# Fitting an antibody to a thioesterase surface

How does an antibody grip a surface where greasy side chains, charges and exposed backbone lie side by side? It has to cover the hydrocarbon while giving partners to the polar groups it takes out of water. That was the problem posed by our target, a thioesterase domain-containing protein from Enterococcus.

Target sequence: MDLLQHLGIKILKATQDQVELTLKITEIHHQPYGYLHGGINGVLIETACSIGANSYLKDPHYAVGVDLQVSHLNKASSGTLRVIAKPNKVGQTLHFWEATILLDDQTIIATGHCTLLIK

Starting antibody Fv: VH: EVQLVQSGAEVKKPGESLKISCKGSGYTVTYYDIGWVRQMPGKGLEWMGDILPISEYATYSEKFKVQVTISADKSISTAYLQWSSLKASDTAMYYCARLDQASWSILIRWLAYWGQGTLVTVSS VL: DIVMTQTPLSLSVTPGQPASISCRSSQSLYYKPFGYNLHWYLQKPGQSPQLLIYKVSNRASGVPDRFSGSGSGTDFTLKISRVEAEDVGVYYCSQVLGINITFGQGTKVEIK

Predicted starting complex, target first:
């Protein structure tokens, strides 16, 4: 069982215009004080952006993440996360994607962006 | 060791509701998607959708998303396929299957283990 | 939408002879470095389908080495080097696009 499977990440939507993932927060996602580990936000954002970028590509090309930025806006301890990623710029050499993480479809808990290199 | 055991055959009339089950064992059931596949009499395989029991989120193929409800009860390691109002055209064999996925890719998936099937017959 | 086309739809084989089934998709779904989302299933008479080959060429546990898969792009092939009586059934290829799985029409393999 790899990291993504162990985290319980599920795809809700995977199109060129938008990628959505969900994750239900459990104890495996907590940092020592019982809040959602900030690294989970990073995994979610990079995973969603990577799926989106690769949806534009055909053999032999693929996208590799080269920059990931995350702003952690609010704490979370329980509930369900929804990640929504959208393209900002789709180029031949670089993709620029951005994402937002919602808690229980109400509170924005993180935002970020990912730059991917097309190889 | 990995087993998916489905509920028994059903004979129903049009307009009746139905909920069939798929119980997993021999693995950590909550962490694997359980998918549903329809096979109409004498026909091929059709993907219906899946559910991840730990999150209880279901996804559906476009054809089936208004026809059925997929759910799970993770406390008893069971996924469900449900109709609110059966039609004669719902007569088919229904399989559940565990989806395995490629390492580090939640997009590359295959139906690794299959249940025995549940025959649903809907007739006047 | 992906269309999966299998050829032939029916195949009669003398025991011990090779068999070959083609699967063609309407578009390529290559997810480098992860590979192709192309898989093969066998449904023996009166039984549930079973996984035969995953990710083009990987045999599922317990599948004999007389079964092999190959291909790239939009064209994929399942080969049986020496067909045996227990290989009778319907073979399906499948591909995955996003959250959806699409099956080919099936190829019925019989013994002559």
């Amino acid at each position: 069982m790899d990291l993504l499977q162990h985290l319980g990440i599920k795809i809700l939507k995977a199109t060129q215009d938008q990628v959505e993932l969900t994750l239900k927060i459990t104890e495996i996602h907590h940092q020592p004080y019982g809040y959602l580990h900030g690294g989970i936000n990073g995994v979610l954002i990079e995973t969603a952006c990577s799926i989106g970028a690769n949806s534009y590509l055909k053999d032999p090309h693929y996208a590799v993440g080269v920059d990931l930025q995350v702003s952690h806006l609010n704490k979370a301890s329980s509930g369900t996360l929804r990640v929504i990623a959208k393209p900002n710029k789709v180029g031949q050499t670089l993709h620029f994607w951005e994402a937002t993480i919602l808690l229980d479809d109400q509170t924005i808990i993180a935002t970020g962006h990912c730059t991917l290199l097309i190889k | 060791e990995v087993q998916l055991v489905q509920s028994g055959a059903e004979v129903k009339k049009p307009g009746e509701s139905l909920k069939i089950s798929c119980k997993g064992s021999g693995y950590t059931v909550t962490y694997y998607d359980i998918g549903w596949v329809r096979q109409m009499p004498g026909k091929g395989l059709e993907w219906m959708g899946d559910i991840l029991p730990i999150s209880e989120y279901a996804t559906y193929s476009e054809k089936f998303k208004v026809q059925v409800t997929i759910s799970a009860d993770k406390s008893i390691s069971t996924a469900y396929l449900q109709w609110s109002s059966l039609k004669a055209s719902d007569t088919a064999m229904y399989y559940c299957a565990r989806l395995d996925q490629a390492s580090w890719s939640i997009l590359i998936r295959w139906l690794a283990y299959w249940g025995q099937g549940t025959l649903v017959t809907v007739s006047s | 939408d992906i269309v999966m086309t299998q050829t032939p739809l029916s195949l009669s084989v003398t025991p011990g002879q090779p068999a070959s089934i083609s699967c063609r998709s309407s578009q390529s779904l290559y997810y480098k470095p992860f590979g192709y989302n192309l898989h093969w299933y066998l449904q023996k008479p009166g039984q549930s389908p079973q996984l035969l080959i995953y990710k083009v060429s990987n045999r599922a546990s317990g599948v004999p080495d007389r079964f092999s898969g190959s291909g790239s792009g939009t064209d994929f092939t399942l080969k049986i080097s020496r067909v045996e009586a227990e290989d009778v059934g319907v073979y399906y290829c499948s591909q995955v696009l996003g959250i959806n799985i699409t099956f080919g029409q099936g190829t019925k393999v019989e013994i002559k």

Nothing was measured in a lab: structures and outcomes alike came from a predictive model. Numbering ran sequentially along each chain, rather than by an antibody scheme.

At the outset, the heavy chain lay mainly over the target's N-terminal stretch, while light CDR-L1 reached target Asp59 and Tyr62. Each variant was built on the baseline, the best design so far, and its mutations were kept only if it outperformed that baseline.

## Heavy isoleucine 51 to tryptophan

We began in CDR-H2, where heavy isoleucine 51 to tryptophan gave a far poorer predicted binder. The isoleucine had only grazed target Lys10, and the variant could not be placed reliably. Lost contacts hardly explained this, though the bulky indole may have distorted the loop.

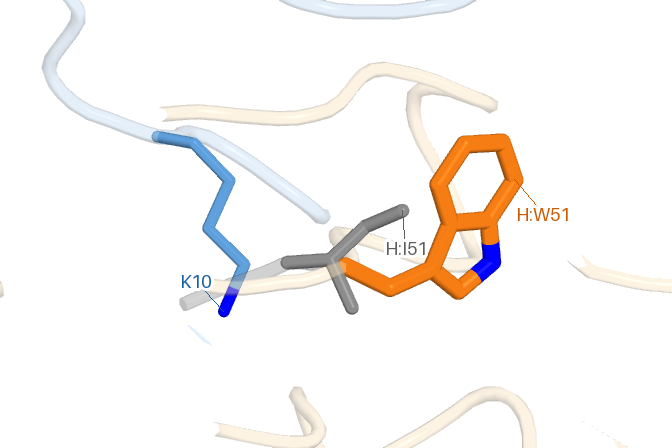
Heavy isoleucine 51 to tryptophan near target Lys10, with the old side chain gray, the new one orange and the target blue. Each close-up shows one of several predicted models, with close polar atoms joined by dashes; the text counts only contacts that most of the models share.

## Heavy isoleucine 106 to tyrosine

In CDR-H3, heavy isoleucine 106 to tyrosine was predicted to weaken binding greatly. The isoleucine had nestled against target Leu4, Ile11 and Ile51, and no trustworthy pose emerged with tyrosine. That aliphatic patch probably had trouble accommodating a rigid ring with a polar tip.

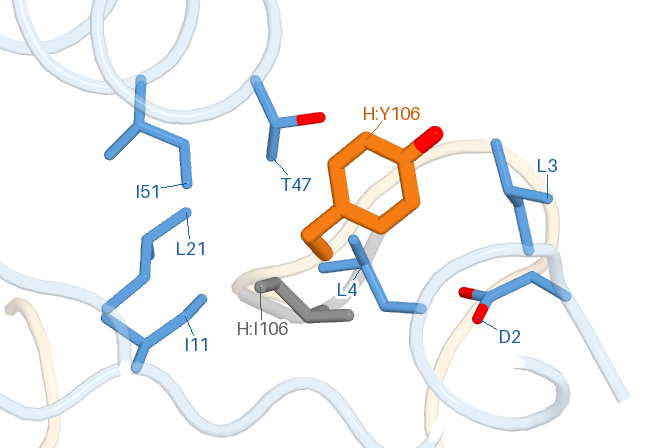
Heavy isoleucine 106 to tyrosine, amid target residues including Leu4, Ile11 and Ile51.

## Heavy aspartate 50 to glycine and light tyrosine 36 to threonine

With heavy aspartate 50 to glycine and light tyrosine 36 to threonine, the modelled interface deteriorated sharply. Heavy Asp50 in CDR-H2 had formed a salt bridge with target Lys10, and light Tyr36 in CDR-L1 had hydrogen-bonded to target Asp59. The shorter replacements presumably gave up those interactions, but the pose was uncertain and neither mutation was tested alone.

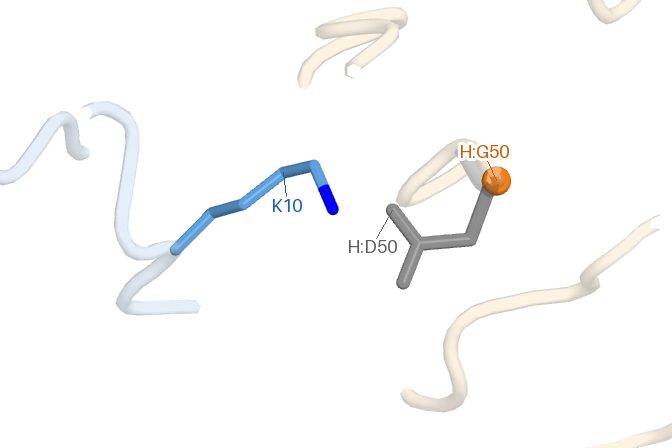
Heavy aspartate 50 to glycine beside target Lys10, with the variant laid onto the earlier pose.

## Heavy tyrosine 31 to aspartate and serine 55 to aspartate

Pairing heavy tyrosine 31 to aspartate with heavy serine 55 to aspartate had a strongly negative predicted effect. In CDR-H1, Tyr31 had rested on target Met1 and His6, with a backbone hydrogen bond to Gln5. In CDR-H2, Ser55 had skimmed target Lys10 and Lys24. Despite those nearby positive charges, the more acidic variant found no convincing pose. Lost aromatic packing or the cost of burying carboxylates could have contributed.

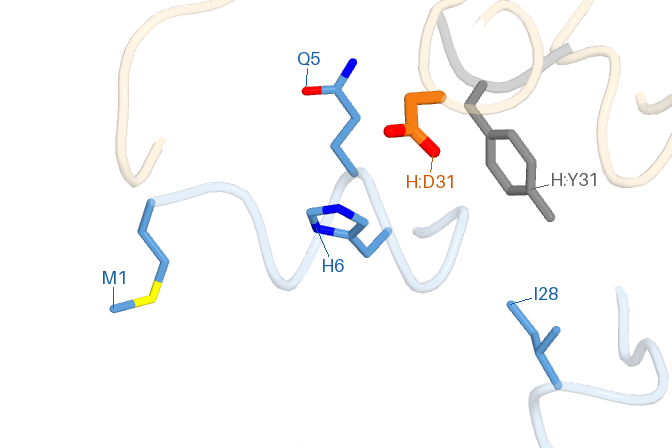
Heavy tyrosine 31 to aspartate, with target Met1, Gln5, His6 and Ile28.

## Heavy aspartate 50 to glutamate and light isoleucine 99 to phenylalanine

Heavy aspartate 50 to glutamate, together with light isoleucine 99 to phenylalanine, made the modelled interaction much weaker. The aspartate had paired with target Lys10, and the CDR-L3 isoleucine had leaned on target Ile11. Charge and hydrophobic character were preserved, so extra size at either position was a plausible cause, although there was no dependable pose to inspect.

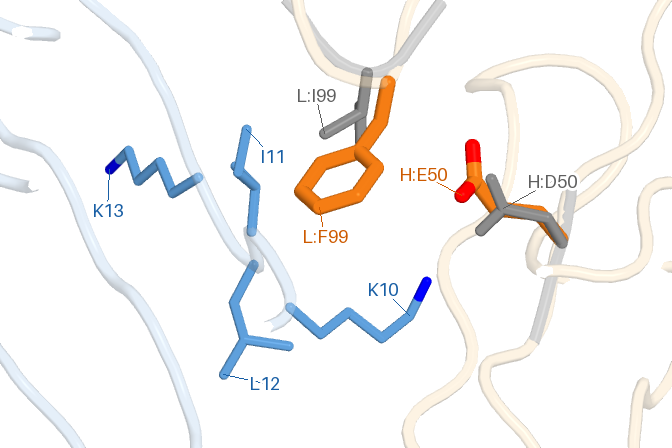
Heavy aspartate 50 to glutamate and light isoleucine 99 to phenylalanine, laid onto the earlier pose beside target Lys10 through Lys13.

## Heavy isoleucine 54 to arginine

Heavy isoleucine 54 to arginine, in CDR-H2, gave a better predicted binder. Where isoleucine had scarcely reached target Gly8 and Lys24, arginine hydrogen-bonded to the backbone of target His6 and lay against Ile28. A long side chain ending in hydrogen-bond donors seemed well suited to an exposed carbonyl.

The neighbours adjusted too. Heavy Ser55 and Tyr57 gained backbone hydrogen bonds to target Lys24 and Lys10, respectively, while heavy Tyr32, Leu52 and Tyr57 shed some packing. This variant became the baseline.

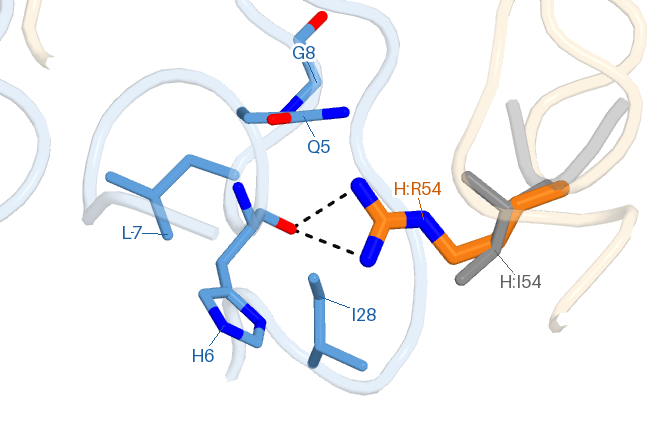
Heavy isoleucine 54 to arginine near target Gln5 through Gly8 and Ile28, with the old binder laid onto the new pose.

## Heavy tyrosine 57 to histidine and tryptophan 104 to glycine

When heavy tyrosine 57 to histidine accompanied heavy tryptophan 104 to glycine, the modelled interface improved greatly. In CDR-H2, histidine kept the backbone hydrogen bond to target Lys10 and the packing against Lys10, Thr22 and Lys24. It picked up target Leu23 while losing Thr80 and the hydrogen bond to Thr22. In CDR-H3, glycine retained the backbone bond to target Asp2 but gave up packing on Asp2 and Leu3.

Smaller residues may have let the loops settle, though neither mutation could be credited separately. Both joined heavy Arg54 in the baseline.

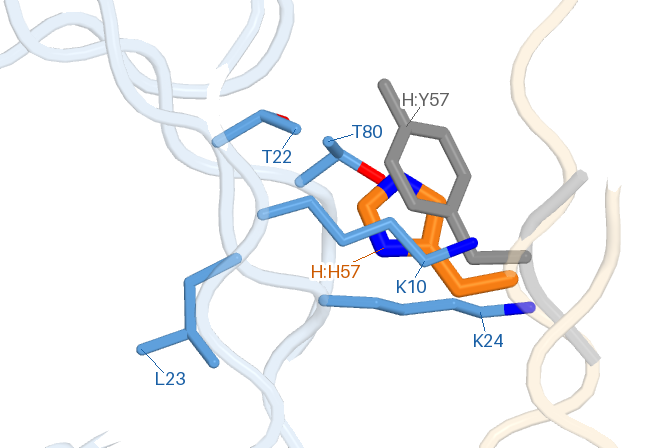
Heavy tyrosine 57 to histidine, with target Lys10, Thr22, Leu23, Lys24 and Thr80.

## Heavy leucine 52 to arginine

For heavy leucine 52 to arginine, the predicted effect was large and negative. This CDR-H2 leucine had covered target Gly8. The new arginine bonded to the backbone of target Gln5, and heavy Tyr31 regained its Gln5 bond, but heavy Arg54 lost the bonds it by then made to the target backbone at Gln5 and His6. The arginines may have competed for the same carbonyls.

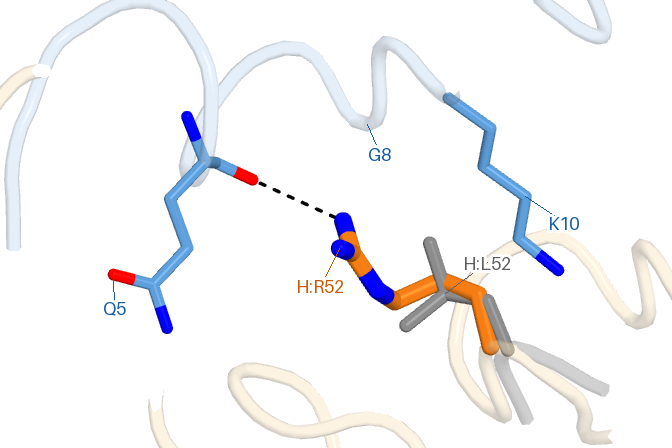
Heavy leucine 52 to arginine, with target Gln5, Gly8 and Lys10.

## Heavy tyrosine 32 to asparagine

Heavy tyrosine 32 to asparagine left predicted binding about the same. Either residue merely brushed target Gln5, suggesting that this CDR-H1 ring contributed little here. The baseline kept its tyrosine.

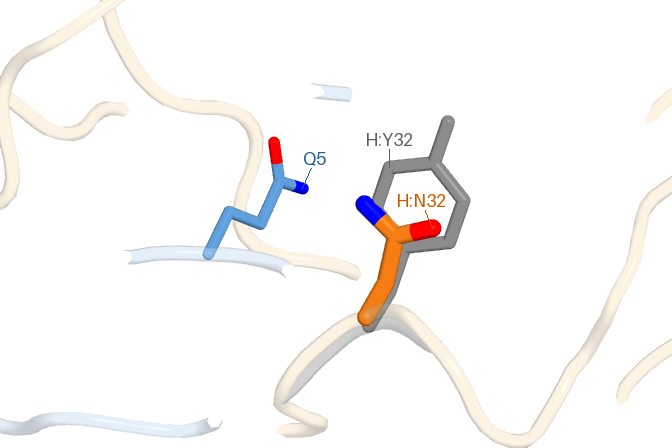
Heavy tyrosine 32 to asparagine beside target Gln5.

## Heavy histidine 57 to aspartate

Heavy histidine 57 to aspartate produced a much poorer predicted binder. The backbone bond to target Lys10 survived, as did contact with Lys24, but packing against Lys10, Thr22 and Leu23 disappeared. Tyrosine and histidine had both spread a ring across this strand surface, which apparently mattered more than offering the lysines a negative charge.

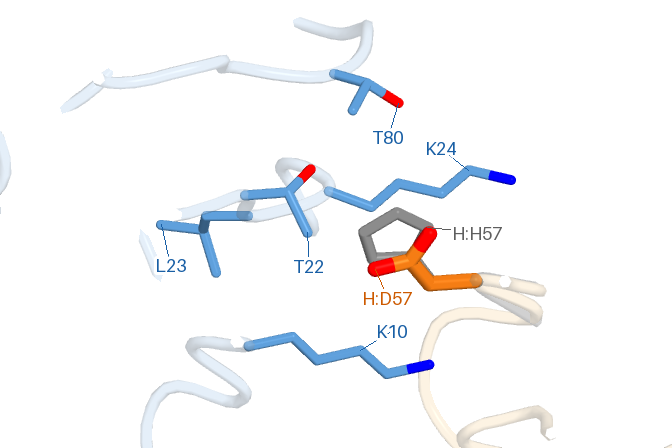
Heavy histidine 57 to aspartate, with target Lys10, Thr22, Leu23, Lys24 and Thr80.

## Light glycine 98 to leucine and isoleucine 99 to methionine

Over in CDR-L3, light glycine 98 to leucine and isoleucine 99 to methionine were together predicted to weaken binding. Glycine had hardly met target Ile11, whereas leucine stretched along Ile11 through Ala14. Light residue 99 shifted from target Leu12, its partner in this baseline, to Lys10 and Ile11. Meanwhile, heavy His57 lost its backbone bond to target Lys10, so the added bulk may have nudged CDR-H2 out of alignment.

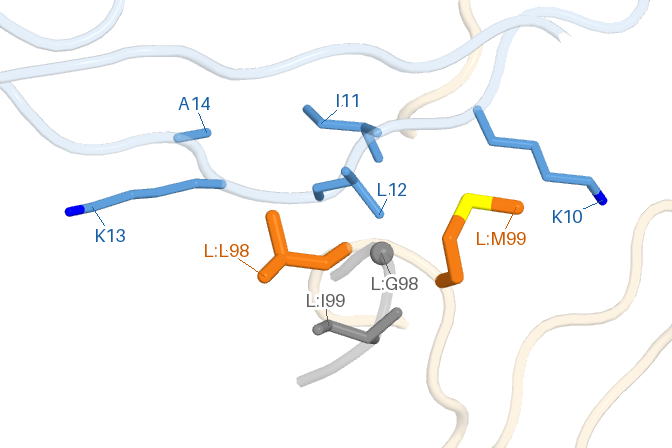
Light glycine 98 to leucine and isoleucine 99 to methionine, along target Lys10 through Ala14.

## Heavy isoleucine 106 to leucine and light leucine 29 to valine

The predicted effect of heavy isoleucine 106 to leucine with light leucine 29 to valine was roughly neutral. Heavy Leu106 still sat against target Leu4 and Ile11 and added Ile9, while light residue 29, in CDR-L1, had no consistent target contact in either form. Unlike tyrosine, another aliphatic residue seemed to fit the patch. Neither mutation was kept.

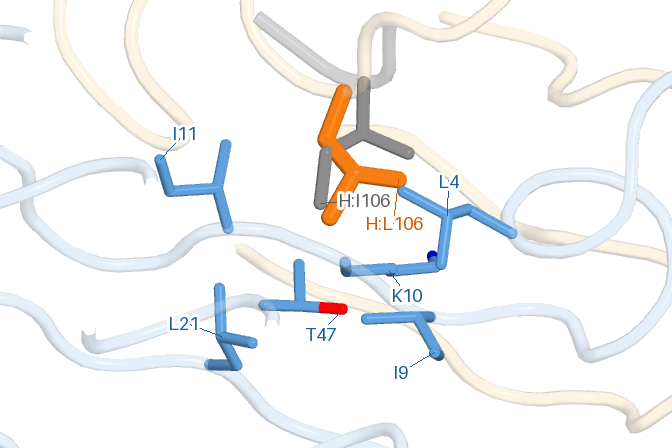
Heavy isoleucine 106 to leucine, amid target residues including Leu4, Ile9 and Ile11.

## Heavy arginine 54 to tyrosine

With heavy arginine 54 to tyrosine, the modelled interaction got weaker. Tyrosine lay on target Thr26 and Ile28 and hydrogen-bonded to Glu27, replacing arginine's bonds to the backbone of Gln5 and His6. Since arginine had also outperformed isoleucine, engaging that backbone was probably this position's more valuable job.

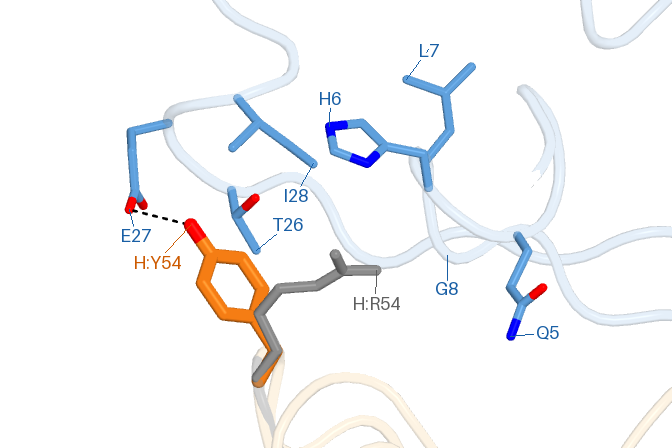
Heavy arginine 54 to tyrosine, with target Gln5 through Gly8 and Thr26 through Ile28.

## Heavy alanine 58 to proline and glutamine 101 to threonine

After heavy alanine 58 to proline and glutamine 101 to threonine, the modelled interface deteriorated. In CDR-H3, threonine exchanged glutamine's packing on target Gln5 for a hydrogen bond. In CDR-H2, proline stayed at the fringe of target Lys10, as alanine had, but neighbouring heavy His57 stopped packing against that lysine. Proline may have constrained the loop, although the mutations' effects could not be separated.

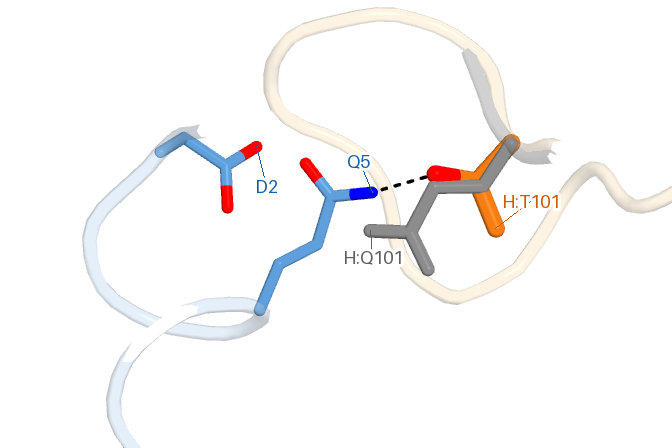
Heavy glutamine 101 to threonine, with target Asp2 and Gln5.

## Heavy leucine 107 to isoleucine

Heavy leucine 107 to isoleucine made essentially no difference to predicted binding. Both isomers reached from CDR-H3 to target Ile11 and Ile51, so the position of the branch appeared unimportant. Leucine stayed.

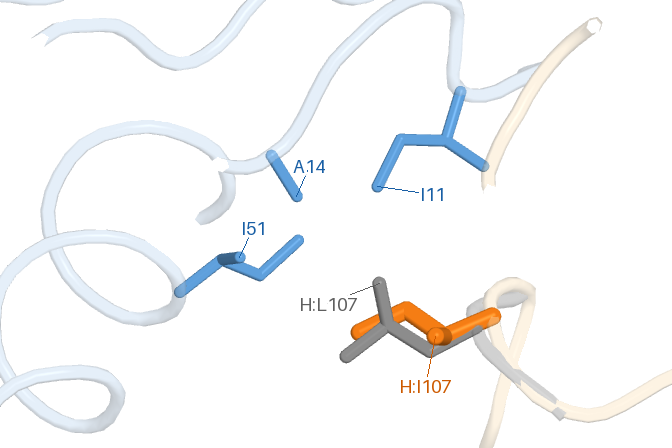
Heavy leucine 107 to isoleucine, with target Ile11, Ala14 and Ile51.

## The resulting design and what the predictions favored

The best design carried three heavy-chain mutations: isoleucine 54 to arginine, tyrosine 57 to histidine and tryptophan 104 to glycine. It was a far better predicted binder than the start, with an interface modelled at moderate confidence.

Final antibody Fv: VH: EVQLVQSGAEVKKPGESLKISCKGSGYTVTYYDIGWVRQMPGKGLEWMGDILPRSEHATYSEKFKVQVTISADKSISTAYLQWSSLKASDTAMYYCARLDQASGSILIRWLAYWGQGTLVTVSS VL: DIVMTQTPLSLSVTPGQPASISCRSSQSLYYKPFGYNLHWYLQKPGQSPQLLIYKVSNRASGVPDRFSGSGSGTDFTLKISRVEAEDVGVYYCSQVLGINITFGQGTKVEIK

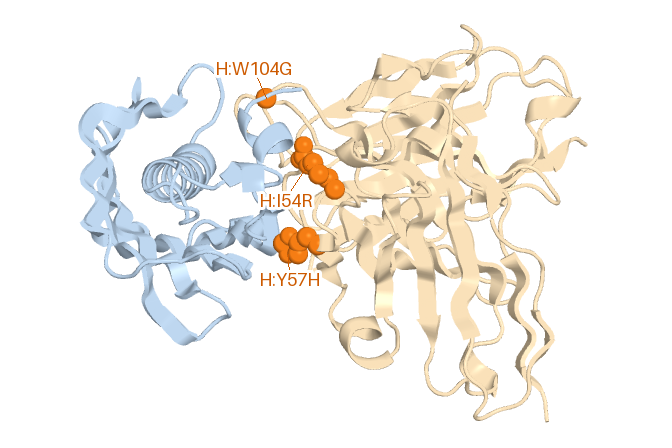
The whole final complex, with the target pale blue, the binder pale orange and side chains that differ from the start as orange spheres.

So what did this target want? In CDR-H2, the predictions favored a long hydrogen-bond donor, arginine, at heavy 54 for the target backbone at Gln5 and His6. They favored leucine over arginine at heavy 52, and a ring at heavy 57 across target Lys10 and Thr22 through Lys24. Histidine there did best in combination with glycine at heavy 104.

In CDR-H3, they favored leucine or isoleucine at heavy 106 and 107 for the greasy patch around target Ile11. Heavy Asp50 paired with target Lys10, while light Tyr30 and Lys32 held the target's Asp59 loop, although no variant isolated their contributions.

The predictions argued against bulky aromatics at heavy 51 and 106, and against aspartate at heavy 57. Paired mutations also cast doubt on enlarging light 98 and 99, placing proline at heavy 58, and replacing heavy Tyr31, heavy Asp50 or light Tyr36. Overall, they favored modest aliphatic side chains on the hydrophobic patch, with the CDR-H2 ring packing and backbone hydrogen bonds left undisturbed.